# Varying a minibinder against shikimate kinase

The target was shikimate kinase from Eubacteriales.

Target sequence: MIESRKNIVLIGMPGSGKTTVGKILSERLGYTFIDTDHIISELTGKTPRRLVEEDGLEYFMKIQDEAVLSINDNTCIISTGGGLVHSEISMNYLKSIGFIIYLNTKYDIIRERMDASRKLVRTAGTLLELYNSRVPLYQKYADAAIDCDSADPDAVSGTILGIISSK

Starting binder sequence: SDAEVRALLARGRELLEEFPEFRPLFQKAFDKLQREYEAGLGGDPDYQHRLSVYVDYLRSAAFQAAFDANR

A model of the two together, with the target as the first chain:
Amino acid sequence: MIESRKNIVLIGMPGSGKTTVGKILSERLGYTFIDTDHIISELTGKTPRRLVEEDGLEYFMKIQDEAVLSINDNTCIISTGGGLVHSEISMNYLKSIGFIIYLNTKYDIIRERMDASRKLVRTAGTLLELYNSRVPLYQKYADAAIDCDSADPDAVSGTILGIISSK
Amino acid sequence: SDAEVRALLARGRELLEEFPEFRPLFQKAFDKLQREYEAGLGGDPDYQHRLSVYVDYLRSAAFQAAFDANR
């Protein structure tokens, strides 16, 4: 029996390692690494920041949905942008074309990474608010969650490959 | 509730004051949400969803800026 290929979609908090893990998976599987924000830039000729500034957040979110819906390959590692998990249309589509992996890094670990930024005092309350608002959404859409607390990206990538191949 | 909507609008204003560098990205959307509230849309579920997503994006921008600045 021939195993169907599926995209791998990475979701998780900022600082959870989506880009690093995604690039390792891309190399090991021979999959193309794509970032949904890059597709937005290709569609509009603008960075996501500039698109929000010039055309507004509501329009950006519409273009973000269009960007996600334009993905029709089955051998990509898809790294997701910011608040994409708030879009039911986009997340349901991603679930239909790929396997959604939640990189579950606990708040305390993300906070420790923020301590190195020297911005923790200004952003600590906001980070907790963001974490509490997003984790239920990650849990809602994930097909699998990976514990990234002791996170060696190579080890995390190996765990994902094990899940994908064992079925 | 109307109180929850007012709290989210207040939180958006607080974040824009605390992070004035975000105004180019977010000020137009906030002003529109404020005008819609003043026009009586505060009880509309679609309005409430858009407001909650707006505040989530603003929180995310504050976090990402702090994270990136330490690279």

All structures and outcomes described here were predicted by computation, and none was measured in an experiment.

## 1. F26->L

The mutation F26->L, in the binder's second helix, improved the modelled interface. The phenylalanine had made no consistent contact with the target, and the leucine only grazed target V52. Elsewhere, binder Y57 traded target F60 for V52, while binder R11 and H49 settled against target E129 and H86, respectively. The smaller side chain may therefore have helped indirectly, by changing how the helices sat. L26 was carried forward.

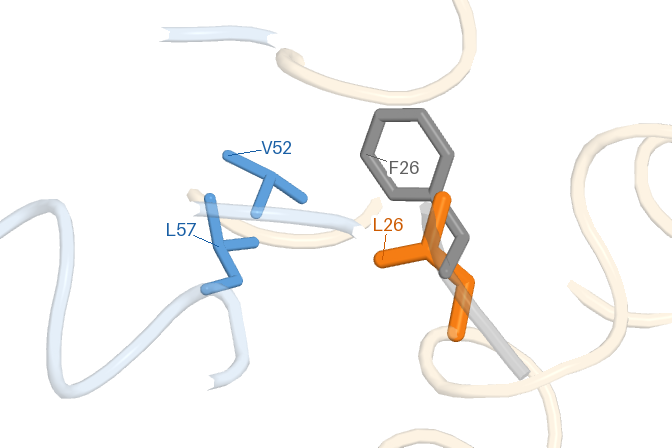
F26->L near target V52 and L57, with the old side chain in gray, the new one in orange and target residues in blue. These views use one predicted model apiece and draw its polar contacts as dashes; only those that persist from model to model count as bonds in the text.

## 2. A66->R

With A66->R in the third helix, the modelled interface was essentially unchanged. Alanine had rested against target L120 and T123. Arginine still reached T123, but brought its positive charge close to that of target R122. The binder also shifted, and its L25 lost contact with target E53. The longer side chain offered no net gain, so A66 stayed.

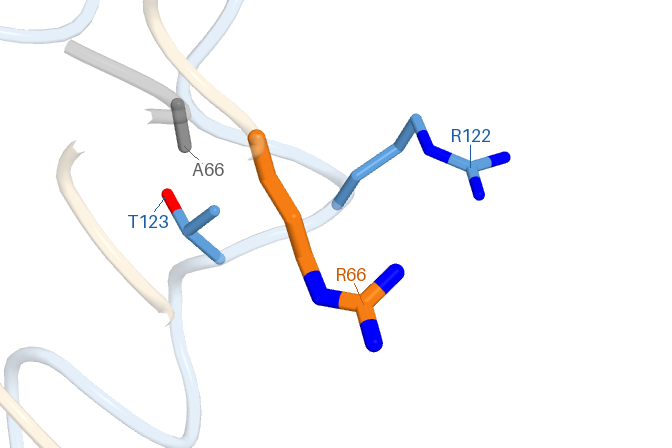
A66->R beside target R122 and T123, with the old binder laid onto the new pose.

## 3. E18->W/D56->Q

The modelled interface deteriorated sharply with E18->W/D56->Q, in the first and third helices. Binder E18 had formed a salt bridge with target R122, while binder D56 had paired with target R134 and hydrogen-bonded to H86. The mutant could not be placed reliably on the target, leaving its contacts unknown. Removing acids that faced arginines was a plausible cause, although neither mutation could be blamed alone. Both were discarded.

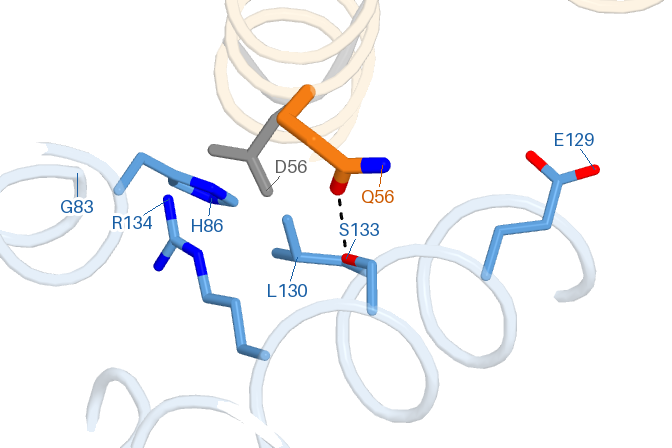
D56->Q shown with target residues including H86, S133 and R134.

## 4. A65->E

A65->E, in the third helix, made little difference to the modelled interface. Alanine had no regular partner on the target. The binder moved, but the glutamate only brushed target K119 and formed no salt bridge, a reminder that neighbouring opposite charges need not pair. The mutation was not kept.

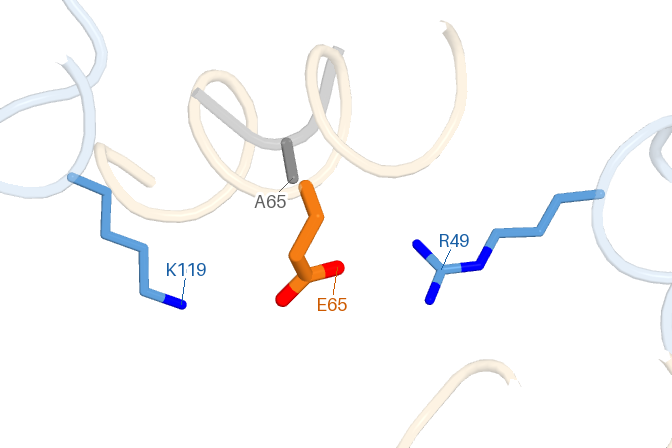
A65->E shown with target R49 and K119.

## 5. E18->W/R71->H

Combining mutations in the first helix and at the binder's C-terminus, E18->W/R71->H caused the modelled interface to deteriorate. Tryptophan still lay against target R122, but could not reproduce the glutamate's salt bridge. Binder position 71 had no persistent contact before or after. The lost charge pair was thus the likelier explanation, though it was not tested separately, and the mutant was set aside.

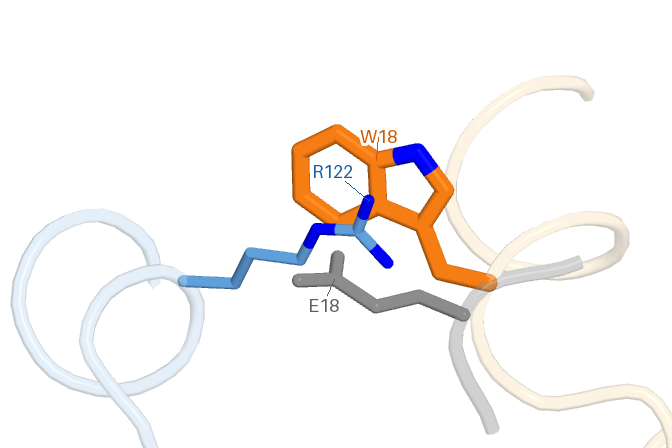
E18->W beside target R122.

## 6. A29->D

The modelled interface improved when A29->D was made in the second helix. Alanine had not engaged the target, whereas aspartate formed a hydrogen bond to the backbone of target L57. A short carboxylate is a good acceptor for a backbone NH, and it may have anchored this helix. Binder L25 also gained contact with target V52, and binder R50 with target E58, while packing was lost between binder R11 and target E129 and between binder L25 and target E54. This mutant became the best design so far.

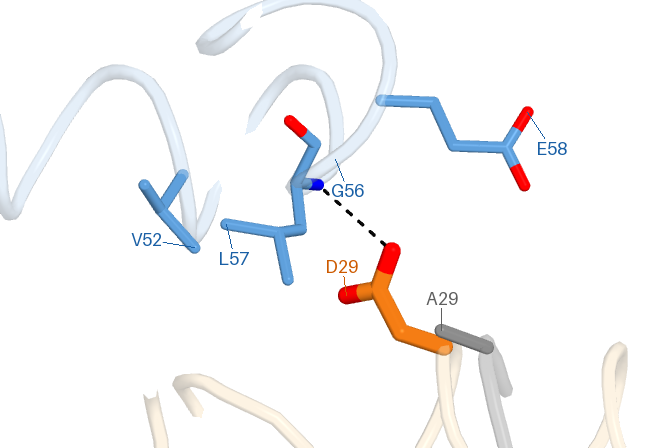
A29->D among target V52, G56, L57 and E58.

## 7. F63->V/F67->L

F63->V/F67->L replaced two aromatic rings in the third helix, and the modelled interface improved. Binder F63 had touched target M114 and L127; valine retained these and added T126 and L130. Leucine at binder position 67 met target M114, as phenylalanine had. Compact aliphatic side chains perhaps fitted this largely nonpolar surface more snugly. The credit belonged to the pair, and both were carried forward.

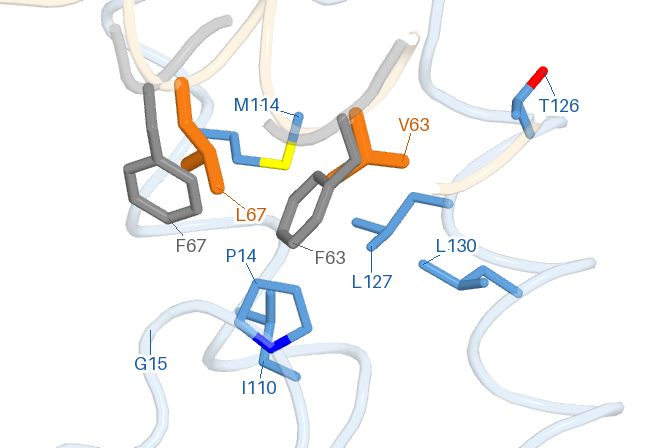
F63->V/F67->L facing target residues including M114, T126, L127 and L130.

## 8. D56->H/N70->S

A large deterioration of the modelled interface followed D56->H/N70->S, both in the third helix. Histidine stayed against target H86 but lost the hydrogen bond to it and the salt bridge to target R134. Binder N70 had contacted target A116 and S117, bonding to the latter's backbone, whereas serine merely skimmed M114 and S117. Binder V53 also parted from target H86, although binder E18 gained packing against target R122. Either loss of polar bonding could have mattered, and neither mutation was kept.

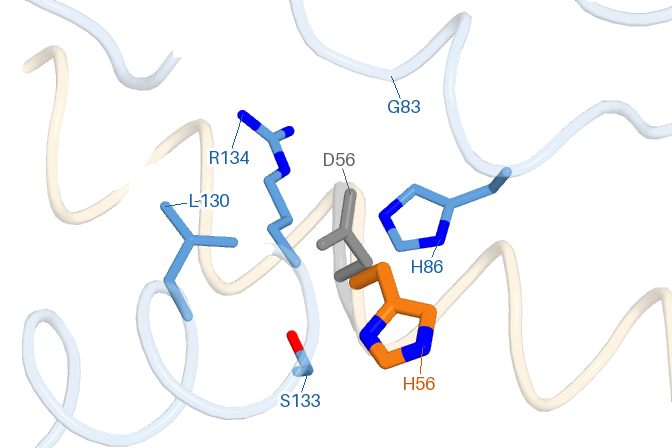
D56->H with target G83, H86, L130, S133 and R134.

## 9. D56->E

D56->E lengthened the third-helix acid by one methylene group, and the modelled interface deteriorated. Glutamate preserved the interactions with target H86 and R134 and added a hydrogen bond to S133, while binder L67 reached target R113. These contacts did not explain the result. The longer, more flexible side chain may have been harder to accommodate, and D56 was retained.

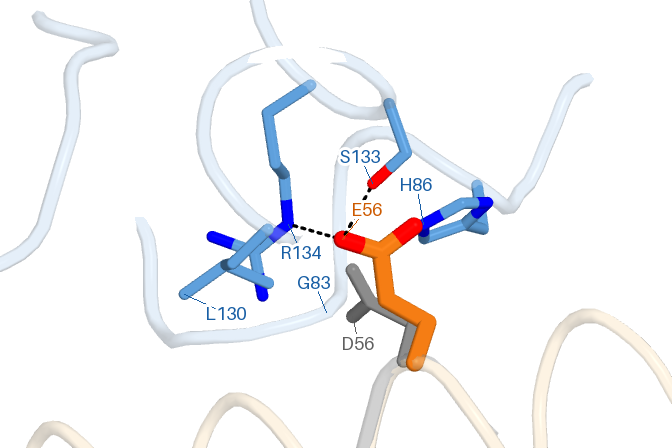
D56->E among target residues including H86, S133 and R134.

## 10. H49->Q/S60->D

The modelled interface held about level with H49->Q/S60->D in the third helix. Glutamine, like histidine, made only glancing contact with target H86. At binder position 60, aspartate stayed against target L130 and replaced serine's hydrogen bond to target R134 with packing and a salt bridge. The cost of stripping water from a charge may have offset that pairing. The best design so far was unchanged.

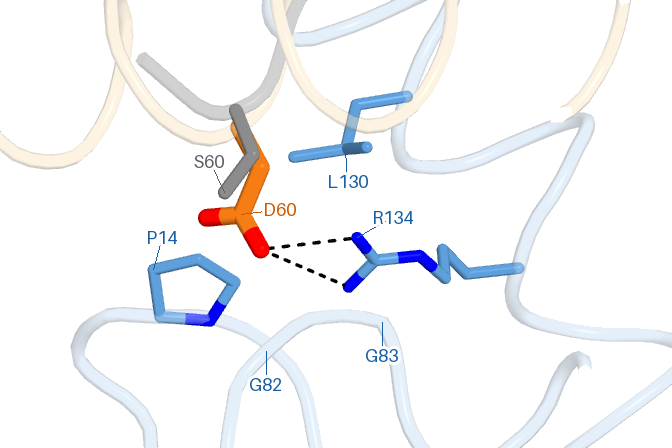
S60->D with target P14, G82, G83, L130 and R134.

## 11. K32->Y/H49->T

With K32->Y/H49->T, in the second and third helices, the modelled interface deteriorated severely. Binder K32 had formed a salt bridge with target E58, and binder H49 had lightly touched target H86. Neither replacement held any lasting contact, and binder K28 lost its hydrogen bond to the backbone of target E53. The second helix probably suffered from losing these polar ties, although the threonine could have contributed. Both mutations were dropped.

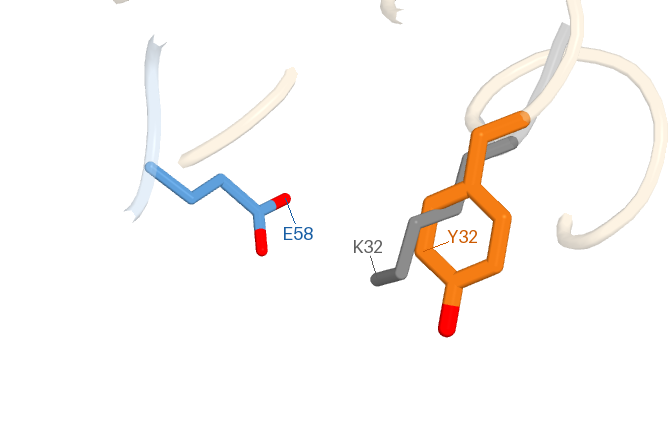
K32->Y shown with target E58.

## 12. Y54->F

Removing a hydroxyl from the third helix through Y54->F improved the modelled interface. Both rings lay against target L57, and the tyrosine had made no hydrogen bond to the target. A wholly nonpolar ring plausibly suited that leucine better. Farther along the helix, binder A66 gained contact with target M114. F54 joined the best design so far.

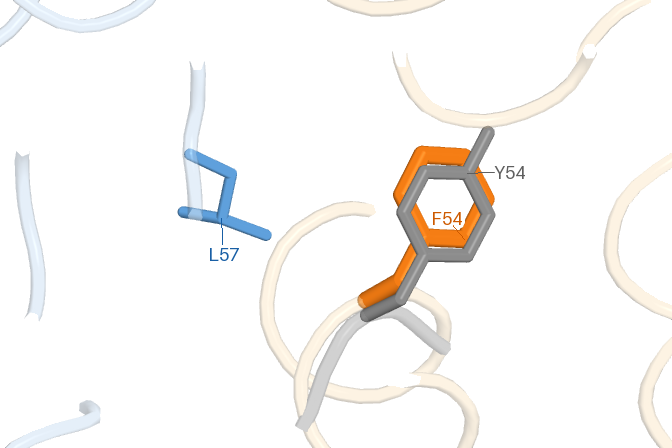
Y54->F beside target L57.

## 13. S60->E

The modelled interface deteriorated with S60->E in the third helix. Glutamate kept the contact with target L130 and turned the hydrogen bond to R134 into a salt bridge, but the binder changed position. Its D56 gained interactions with target S133 and R134, and its D68 paired with target R49. Meanwhile, binder F19 and E21 let go of target R122, and binder L25 left target R49. Since aspartate had been tolerated here in a double mutant, length seemed a likelier problem than charge. S60 stayed.

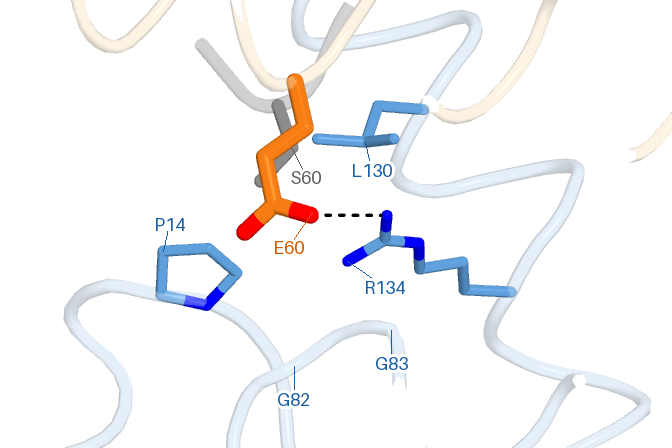
S60->E among target residues including P14, L130 and R134.

## 14. A62->I

A62->I, in the third helix, brought an improvement in the modelled interface. Alanine had scarcely reached target T123 and T126, whereas isoleucine sat against T126, probably filling space the methyl group had left open. Binder N70 gained a hydrogen bond to the backbone of target M114, while binder R11 lost its bond to target T126. The mutation was carried forward.

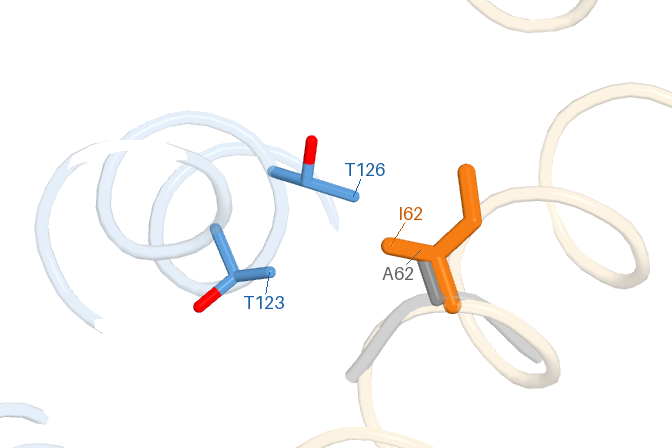
A62->I next to target T123 and T126.

## 15. L25->M

After L25->M in the second helix, the modelled interface was much as before. Methionine met the same target residues as leucine, namely R49, V52 and E53. Either nonpolar side chain apparently covered this patch adequately, so L25 remained.

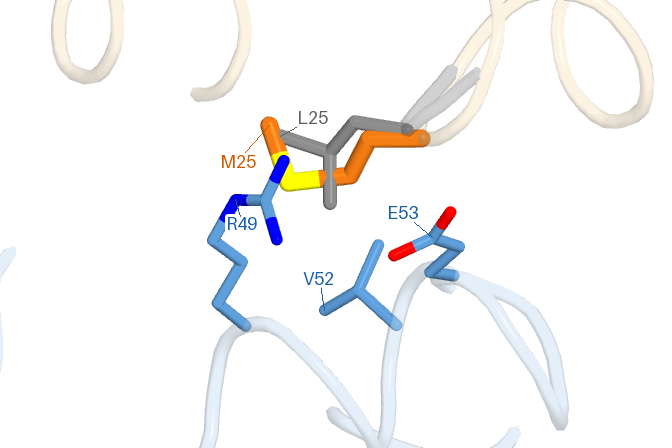
L25->M facing target R49, V52 and E53.

## 16. V53->I

The modelled interface neither improved nor deteriorated appreciably with V53->I in the binder's third helix. Both side chains nestled against target M61 and H86, although binder N70 lost its bond to the backbone of target M114. The extra carbon found no new partner, and the mutation was not adopted.

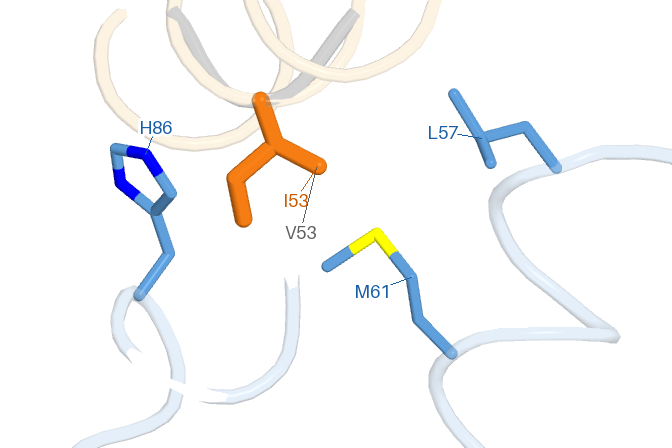
V53->I with target L57, M61 and H86.

## 17. V53->E

V53->E put a charge at the same binder position and left the modelled interface roughly as it was. Glutamate kept valine's contact with target M61 but not that with H86. Its methylene groups may have supplied enough nonpolar surface, and together with the isoleucine result this suggested a tolerant site. The best design so far kept valine.

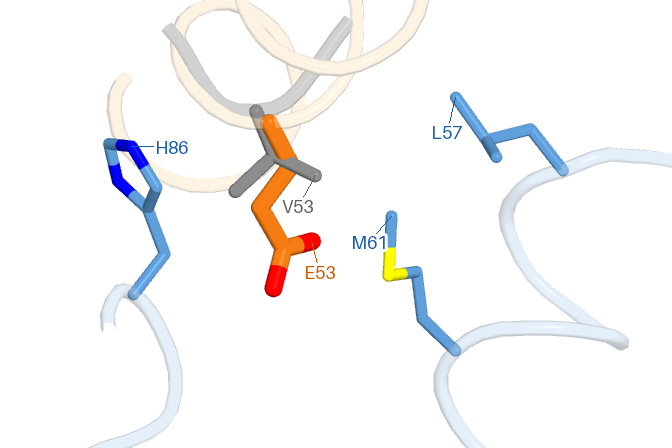
V53->E shown with target L57, M61 and H86.

## 18. R59->L/S60->D

No clear change in the modelled interface came from R59->L/S60->D in the third helix. Leucine preserved arginine's packing against target T126, E129 and L130, but gave up the salt bridge to E129. Aspartate again paired with target R134, and binder N70 lost its bond to the backbone of target M114. The gains and losses may have cancelled, or each may have been small. Neither mutation was retained.

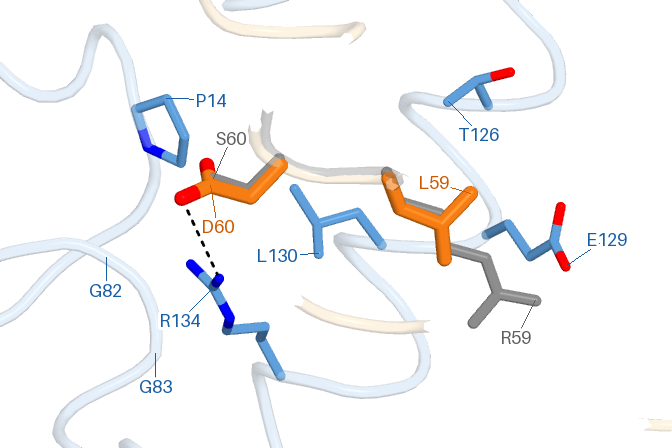
R59->L/S60->D facing target residues including T126, E129, L130 and R134.

## 19. D29->I

When D29->I was made in the second helix, the modelled interface deteriorated. Aspartate had fitted against target G56 and L57 and hydrogen-bonded to the L57 backbone. The isoleucine side chain could form no such bond and only grazed target V52, G56 and L57. Aspartate had now outperformed both alanine and isoleucine, which pointed to the value of its hydrogen bond. D29 was kept.

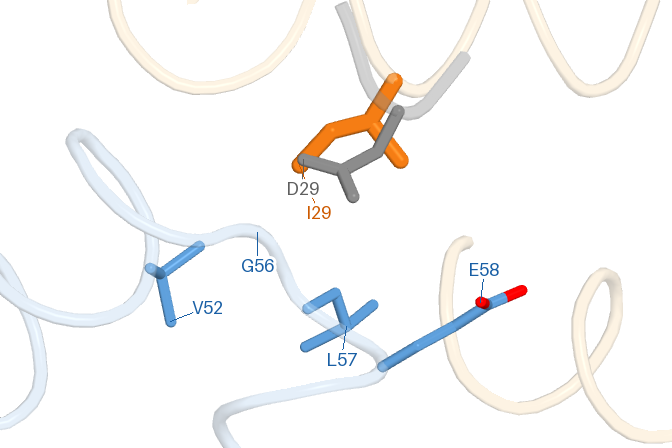
D29->I among target V52, G56, L57 and E58.

## The final design and what the predictions favored

The best design overall was mutant 14, which carried F26->L/A29->D/Y54->F/A62->I/F63->V/F67->L. Its modelled interface was greatly improved over the start and was predicted with confidence.

Final binder sequence: SDAEVRALLARGRELLEEFPEFRPLLQKDFDKLQREYEAGLGGDPDYQHRLSVFVDYLRSAIVQAALDANR

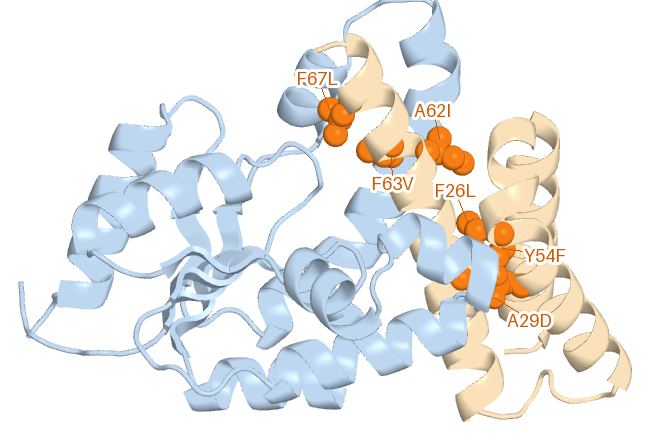
The final complex, with the target in pale blue, the binder in pale orange and side chains that differ from the start as orange spheres.

Among polar contacts, the predictions favored aspartate at binder position 56, facing target H86 and R134, and at position 29, facing the backbone of target L57. Double mutants also suggested keeping binder K32 opposite target E58 and, less certainly, binder E18 near target R122. Binder position 60 suited a short polar residue beside target R134.

For packing, they favored phenylalanine at binder position 54 against target L57, isoleucine at 62 against target T126, and the binder pair V63 and L67 on the surface around target P14, M114, L127 and L130. Leucine was preferred to phenylalanine at binder position 26, while positions 25 and 53 accepted the alternatives tried.

The predictions argued against replacing binder D56, even with glutamate, against glutamate at position 60 and against a nonpolar residue at 29. An added salt bridge did not by itself ensure a better modelled interface: this target appeared to want polar side chains of suitable length, supported by closely fitting nonpolar ones.